Q: What surface does this minibinder cover? Its target is the HTH-type transcriptional regulator SarZ from Alteromonadaceae, or possibly one domain of it.

Target: MQLNDMLAYKVAMLASDLSGSLAREYEAYQLTMPEWRVMATLGACLEGSQSKYKTAKEIAHATRLDKVQVSRAIERLNKNGVVKKRLSKKDKRSSLIALSKEGKAMYEQIIPRVVEWQNKRLENITDDEYRVFLKVIEALTP

Starting binder: SGVLSAAGVKAEVLSIGKRVQEADDIEPLLEELKQLMKDNKKNRRLIERTLYKEVMKVKAELGASNPAASKLVSVYVKLNQWRFSN

Structure prediction before any mutation:
């Protein structure tokens, strides 16, 4: 069995290729992958009645990034005015993080590019093929 | 409502898009687009591509900061976020 025939290797290479291609869409805004994931997590909170503030721990859980990566991304985003921080009333050692007005505007510029990127990646894949692909991913996920 | 021809879904998308540009509340119009995709499964790509072209046209004509253009972009993004999971 060749390395290229192994399921785990194929999935790793696909994930690497997708992540690299997606990065080009947000790197035009001088964002790293951790910074984009933080923004996207907070941007998802702009809908409905969800709290727009999250702790660093909640962001780390949502992004699957370690605490150091999340902390560095938040501080850089804060320095650039993209996120705002406030102290939690319940725990003054914890910060609550949300998109600033400028961060919301940036998110709303980037997310249509991400949507179109995904549409382009799927352009030669039928809706039925995509549905089956998602079902297989779910079946392989513990 | 119901299953439409290719020309019919294009016309319906353009009609909804025009109403989005003038609406105070876009959420009912987003729901109409979702229903159009549910009722016309073979033409979901055509619905998405027709809406995309209208978004790009309105952005070019009015500017990305114009409220009509901004509402269309919001509807386009939300429709696709739903579509990718449904």
């Amino acid at each position: 069995m060749q390395l290229n025939d192994m399921l785990a290797y194929k999935v790793a290479m696909l994930a690497s290729d997708l992540s690299g291609s997606l990065a080009r869409e947000y790197e035009a805004y001088q964002l790293t992958m951790p910074e984009w994931r933080v923004m996207a997590t907070l941007g998802a909170c702009l809908e409905g009645s969800q709290s727009k503030y999250k702790t660093a721990k909640e962001i780390a859980h949502a992004t699957r990034l370690d605490k150091v990566q999340v902390s560095r991304a938040i501080e850089r985003l804060n320095k650039n005015g993209v996120v705002k921080k406030r102290l939690s009333k319940k725990d003054k050692r914890s910060s609550l993080i949300a998109l600033s007005k400028e961060g919301k505007a940036m998110y709303e510029q980037i997310i249509p590019r991400v949507v179109e990127w995904q549409n382009k990646r799927l352009e030669n894949i039928t809706d039925d093929e995509y549905r089956v692909f998602l079902k297989v991913i779910e079946a392989l996920t513990p | 409502s119901g299953v439409l021809s290719a020309a019919g879904v294009k016309a319906e998308v353009l009609s909804i898009g025009k109403r989005v540009q003038e609406a105070d509340d876009i959420e009912p119009l987003l729901e109409e687009l979702k229903q159009l995709m549910k009722d016309n499964k073979k033409n979901r790509r055509l619905i998405e591509r027709t809406l995309y072209k209208e978004v790009m046209k309105v952005k070019a004509e009015l500017g990305a900061s114009n409220p009509a253009a901004s509402k269309l972009v919001s509807v386009y993004v939300k429709l696709n976020q739903w579509r990718f999971s449904n």

A: The binder's third and fourth helices cover a helical surface where the target's nonpolar Ile111, Pro112, Val115 and Leu122 lie among polar residues such as Glu116, Asn119 and Asp127. All structures and effects here come from computation, not from measurement.

Q: Each step mutates the parent, the best design so far. What does arginine 45 to leucine do in helix 3?

A: It is predicted to weaken binding greatly. Arg45 hydrogen-bonds to the target's backbone at Leu122 and Ile125 and rests against Leu122. A leucine side chain cannot form those bonds, which may explain the loss, but the mutant's placement is too uncertain to interpret.

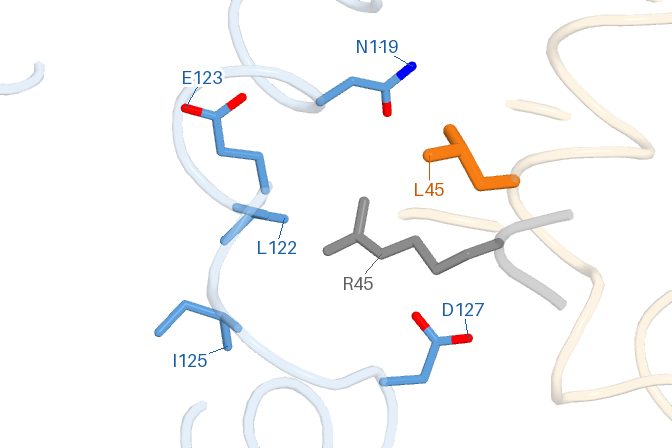
Arginine 45 (gray) to leucine (orange), with the target's Asn119, Leu122, Glu123, Ile125 and Asp127 in blue. Each close-up shows one of several predicted models, with close polar atoms joined by dashes; some don't hold up in repeat predictions, and the text doesn't count them.

Q: And glycine 17 to leucine, in helix 1?

A: The predicted effect is negative. Neither residue keeps contact with the target, so the cause is probably indirect. The binder's Val73 and Val77 leave target Pro112, and its Tyr76 loses a hydrogen bond to Asn119, although its Phe84 backbone gains one to Tyr130.

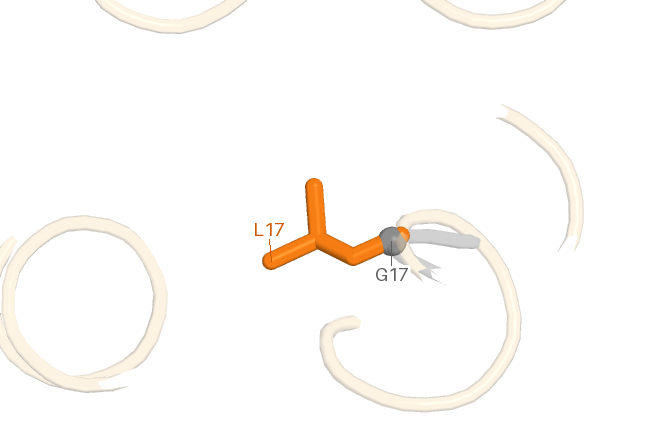
Glycine 17 to leucine, with the old binder overlaid on the new pose and no target residue near enough to draw.

Q: What about serine 85 to lysine, in helix 4?

A: This is predicted to strengthen binding, and the mutant becomes the parent. Ser85 has no lasting contact, and lysine only grazes target Arg131. The benefit may come from a shift in pose: the binder's Tyr52 and Val55 now meet target Pro112, and its Lys59 bonds to the backbone of Glu108. In exchange, binder Val77 and Phe84 lose their packing against Pro112 and Asn119, respectively.

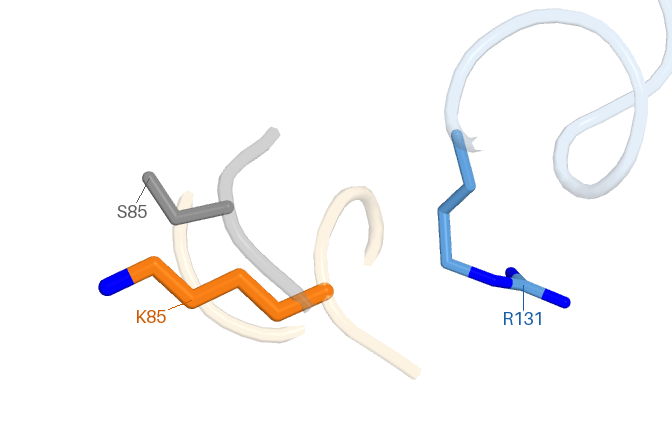
Serine 85 to lysine, with target Arg131.

Q: How does serine 65 to glycine fare in the loop?

A: Predicted binding is about the same, so the parent stays. Serine merely brushes target Ala105, and glycine gives up that marginal contact.

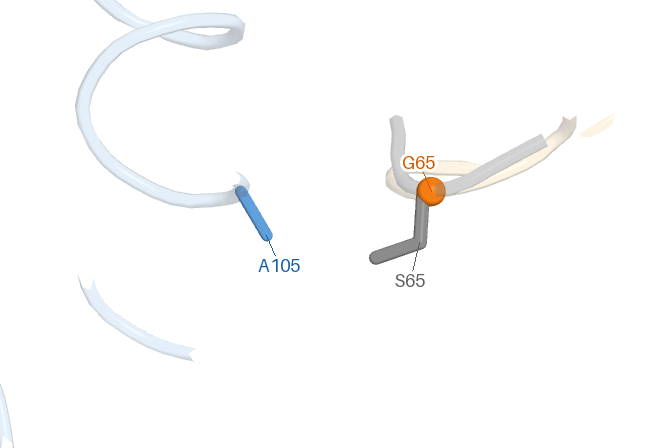
Serine 65 to glycine, with target Ala105.

Q: What follows from phenylalanine 84 to leucine, in helix 4?

A: The predicted effect is strongly negative. The ring lies against the target's Leu122 and Tyr130, whereas leucine keeps only Tyr130. A broad aromatic side chain seems to span this patch better, and the bonds that binder Arg45 gains to the target's backbone do not compensate.

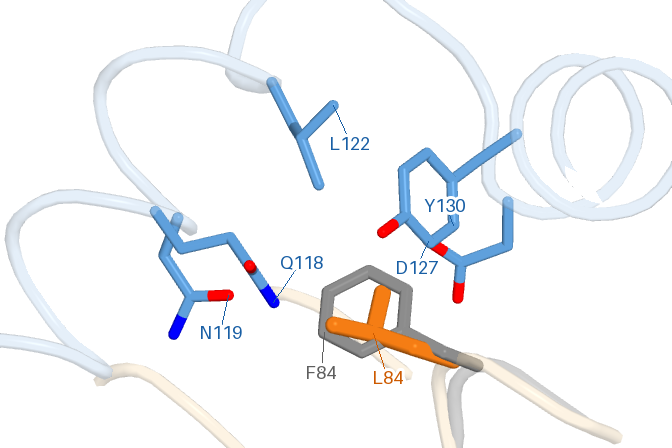
Phenylalanine 84 to leucine, with the target's Gln118, Asn119, Leu122, Asp127 and Tyr130.

Q: And lysine 59 to glutamine, in helix 3?

A: It is predicted to strengthen binding greatly, and joins Lys85 in the parent. Lysine hydrogen-bonds to the target's Glu108 backbone and to both the backbone and side chain of Gln109. Glutamine keeps the Glu108 bond and the packing against Gln109. Losing bonds does not explain a gain, though a neutral amide may cost less to withdraw from water than a charged amine.

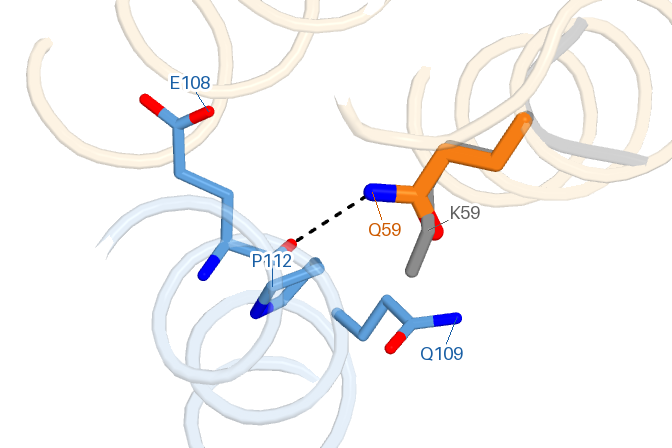
Lysine 59 to glutamine, with the target's Glu108, Gln109 and Pro112.

Q: What does serine 70 to threonine do in helix 4?

A: The predicted effect is neutral, and serine stays. Its hydrogen bonds to the target's Lys104 and Glu108 give way to threonine's packing against Glu108, apparently an even trade.

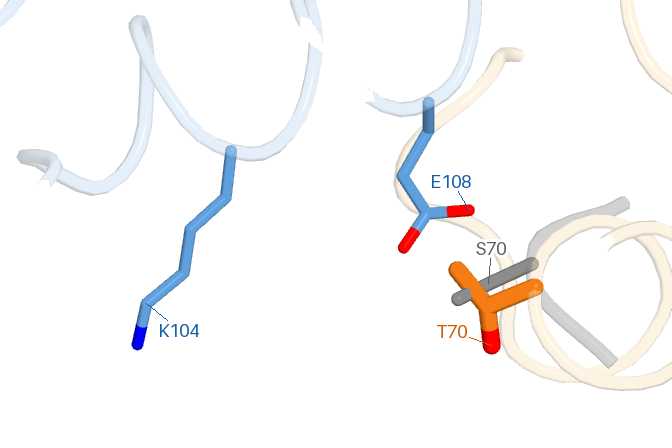
Serine 70 to threonine, with the target's Lys104 and Glu108.

Q: How about methionine 56 to glutamine, in helix 3?

A: Predicted binding hardly moves, so the mutation is not kept. Methionine sits against target Pro112, while glutamine just reaches Arg113. A new salt bridge from binder Arg45 to target Glu123 may offset the lost packing.

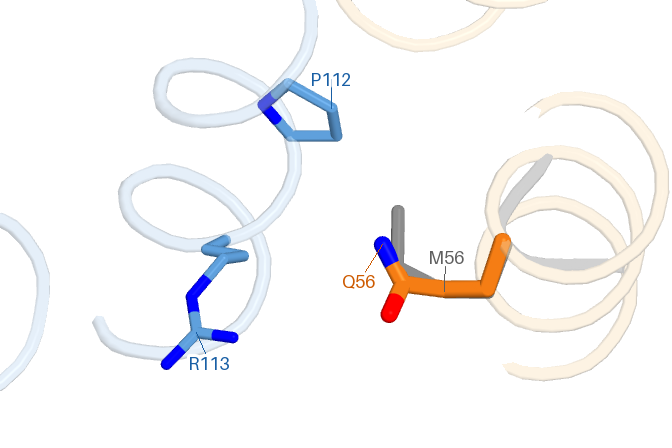
Methionine 56 to glutamine, with the target's Pro112 and Arg113.

Q: What happens with tyrosine 76 to proline, in helix 4?

A: Binding is predicted to weaken. Tyrosine covers the target's Pro112 and Val115 and hydrogen-bonds to Glu116 and Asn119, suiting both sides of this surface's chemistry. Proline retains only a faint contact with Val115 and, lacking a backbone amide hydrogen, may also strain the helix. New contacts from the binder's Arg45 and Asn80 do not make up the difference.

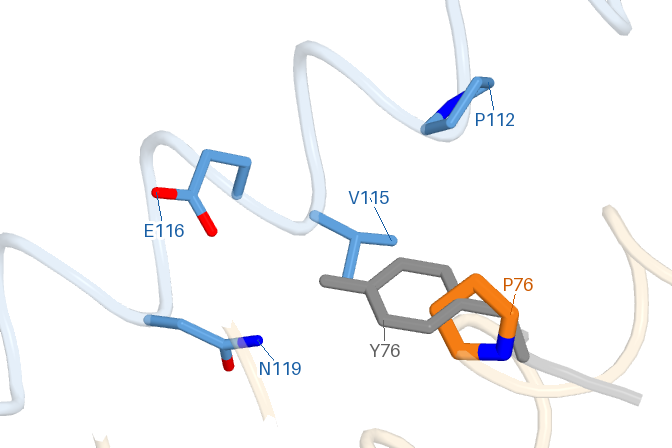
Tyrosine 76 to proline, with the target's Pro112, Val115, Glu116 and Asn119.

Q: And glutamate 48 to leucine, in helix 3?

A: No real change is predicted, and the parent stands. Glutamate packs against and hydrogen-bonds to target Asn119, but sits near the similarly charged Glu116. Leucine only skims Asn119, and binder Tyr76 loses its bond to Glu116. Relief from repulsion may balance the lost bonds.

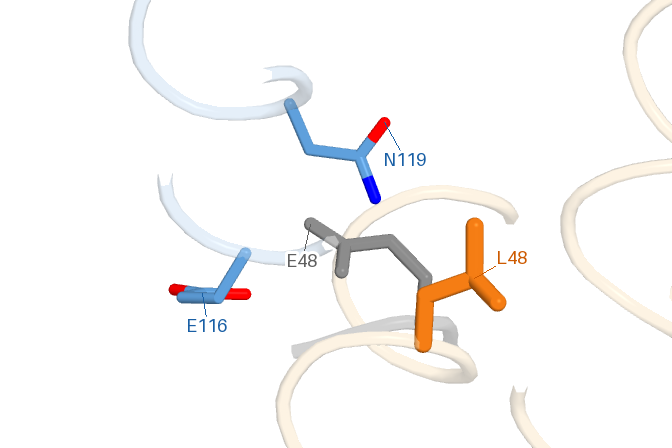
Glutamate 48 to leucine, with the target's Glu116 and Asn119.

Q: What of glutamate 48 to methionine?

A: The predicted effect is again neutral, so glutamate remains. Although more flexible, methionine behaves like leucine: it removes the charge, scarcely meets target Asn119 and costs the same hydrogen bonds.

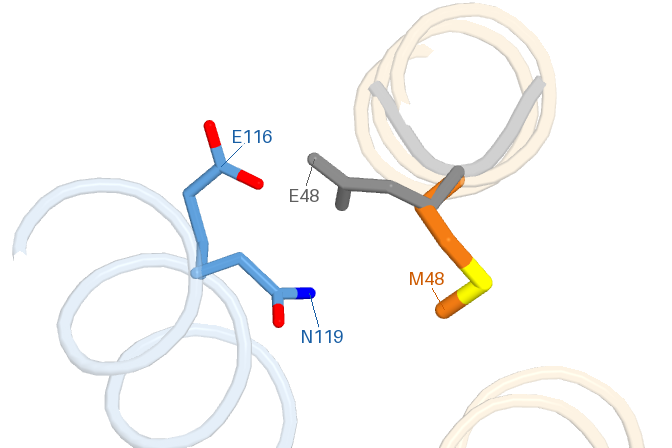
Glutamate 48 to methionine, with the target's Glu116 and Asn119.

Q: How does arginine 44 to serine, in helix 3, compare?

A: It leaves predicted binding essentially level and is not carried forward. Arginine forms a salt bridge with target Asp127 but lies near the positive Arg131, while serine hardly reaches Asp127. Less repulsion and a new bridge from binder Arg49 to target Glu116 may cover the loss.

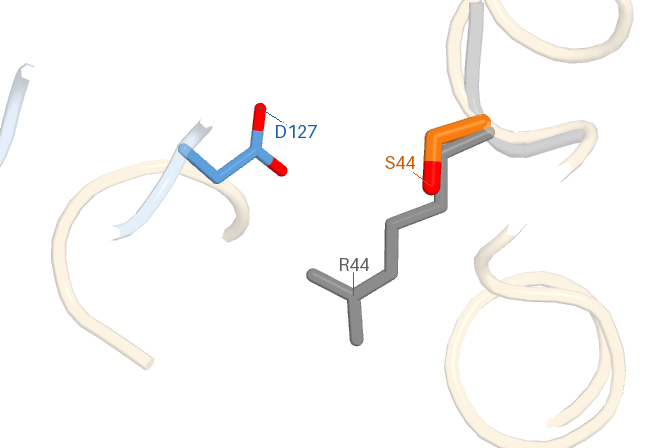
Arginine 44 to serine, with target Asp127.

Q: And tyrosine 52 to alanine, in the same helix?

A: This step is predicted to weaken binding sharply. Tyrosine lies across the target's Pro112 and Glu116, but alanine contacts only Glu116. Its methyl group is probably too small to replace the ring against the proline.

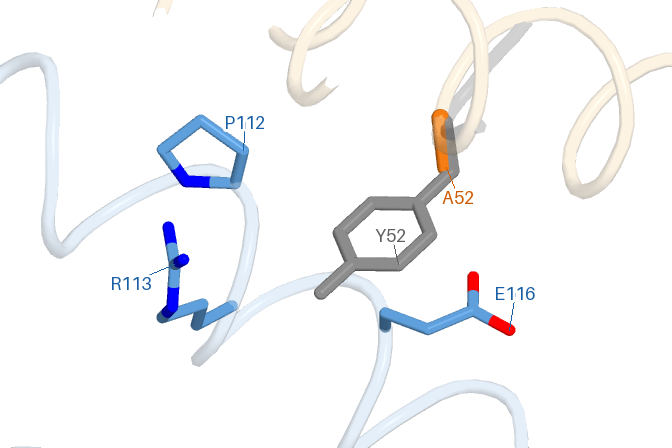
Tyrosine 52 to alanine, with the target's Pro112, Arg113 and Glu116.

Q: What does arginine 83 to serine do in helix 4?

A: Its predicted effect is negative. Arginine rests on target Asp127 and forms a salt bridge with it, whereas serine holds no stable contact. Binder Glu48 also loses its bond to Asn119. This suggests that Arg83 matters more than Arg44 as a partner for Asp127.

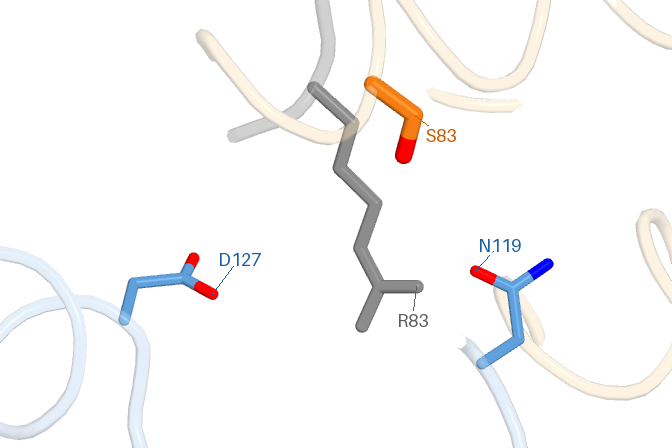
Arginine 83 to serine, with the target's Asn119 and Asp127.

Q: What about tyrosine 52 to glutamine?

A: It is predicted to weaken binding, though less than alanine does. Glutamine keeps the contact with target Glu116 but loses Pro112, as does the binder's Met56. Both replacements thus point to the value of covering that proline.

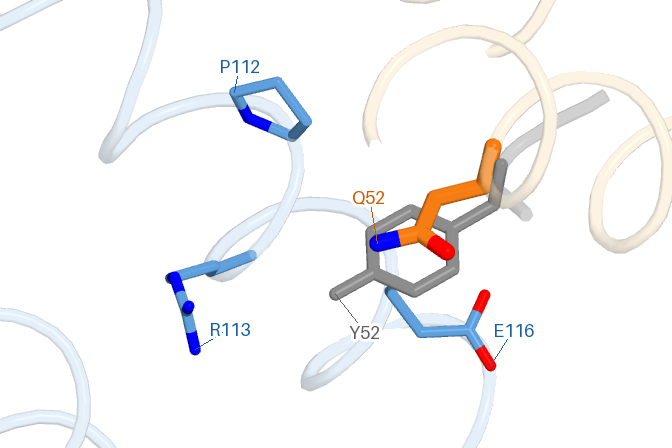
Tyrosine 52 to glutamine, with the target's Pro112, Arg113 and Glu116.

Q: How does glutamate 22 to lysine fare in helix 1?

A: The predicted effect is negligible, and the parent is retained. Neither side chain engages the target, which probably explains why reversing the charge matters so little.

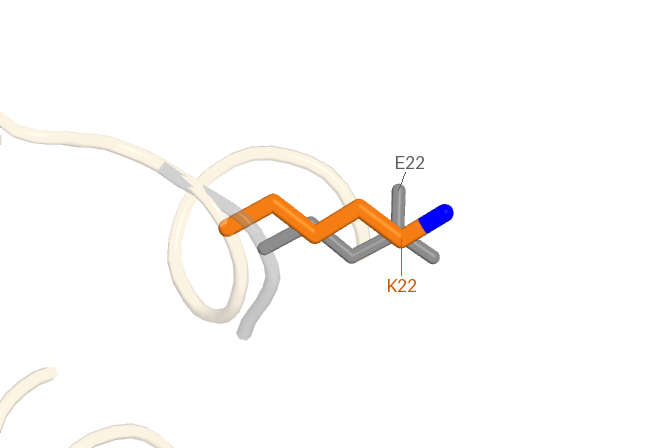
Glutamate 22 to lysine, with no target residue near enough to draw.

Q: And glutamate 48 to glutamine?

A: Predicted binding stays much the same, and glutamate is kept. The amide removes the like charge beside target Glu116, but loses the bond to Asn119 and only brushes that residue and Val115. As with leucine and methionine, the changes may cancel.

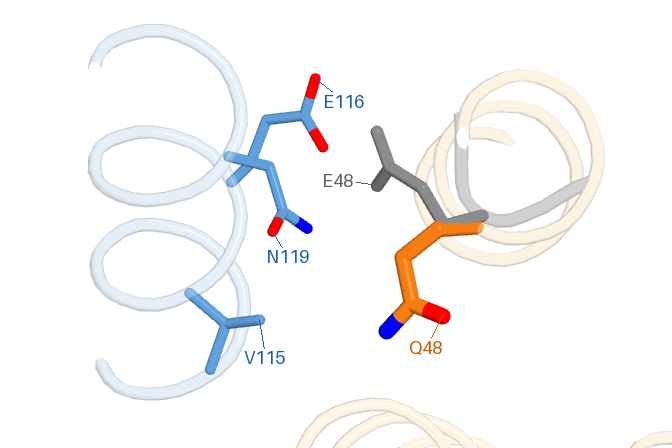
Glutamate 48 to glutamine, with the target's Val115, Glu116 and Asn119.

Q: Which design comes out best overall?

A: The one combining serine 85 to lysine with lysine 59 to glutamine. It is predicted to bind far better than the start, with a confidently modelled interface.

Its sequence: SGVLSAAGVKAEVLSIGKRVQEADDIEPLLEELKQLMKDNKKNRRLIERTLYKEVMKVQAELGASNPAASKLVSVYVKLNQWRFKN

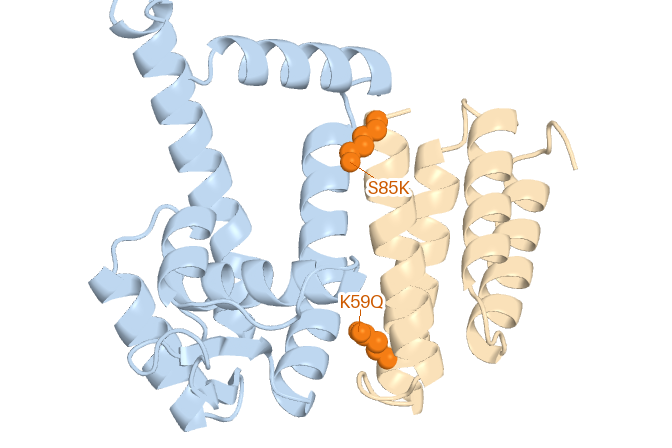
The whole final complex, with the target pale blue, the binder pale orange and the mutated side chains, Gln59 and Lys85, as orange spheres.

Q: So what does this target want from a binder?

A: The predictions favor aromatic side chains over its nonpolar patches: binder Tyr52 on target Pro112, Tyr76 on Pro112 and Val115, and Phe84 on Leu122 and Tyr130. Around these, they favor the binder's Arg83 opposite Asp127 and its neutral Gln59 beside Glu108 and Gln109. Binder Lys85 seems to help indirectly, while Arg45 matters in the starting pose but has no steady contact in the final one.

Binder positions 22, 44, 48, 56, 65 and 70 tolerate the replacements tried. The predictions argue against replacing those aromatic rings with smaller side chains, shortening Arg83 to serine, returning lysine to position 59, or putting leucine in place of Gly17, even though it lies away from the interface.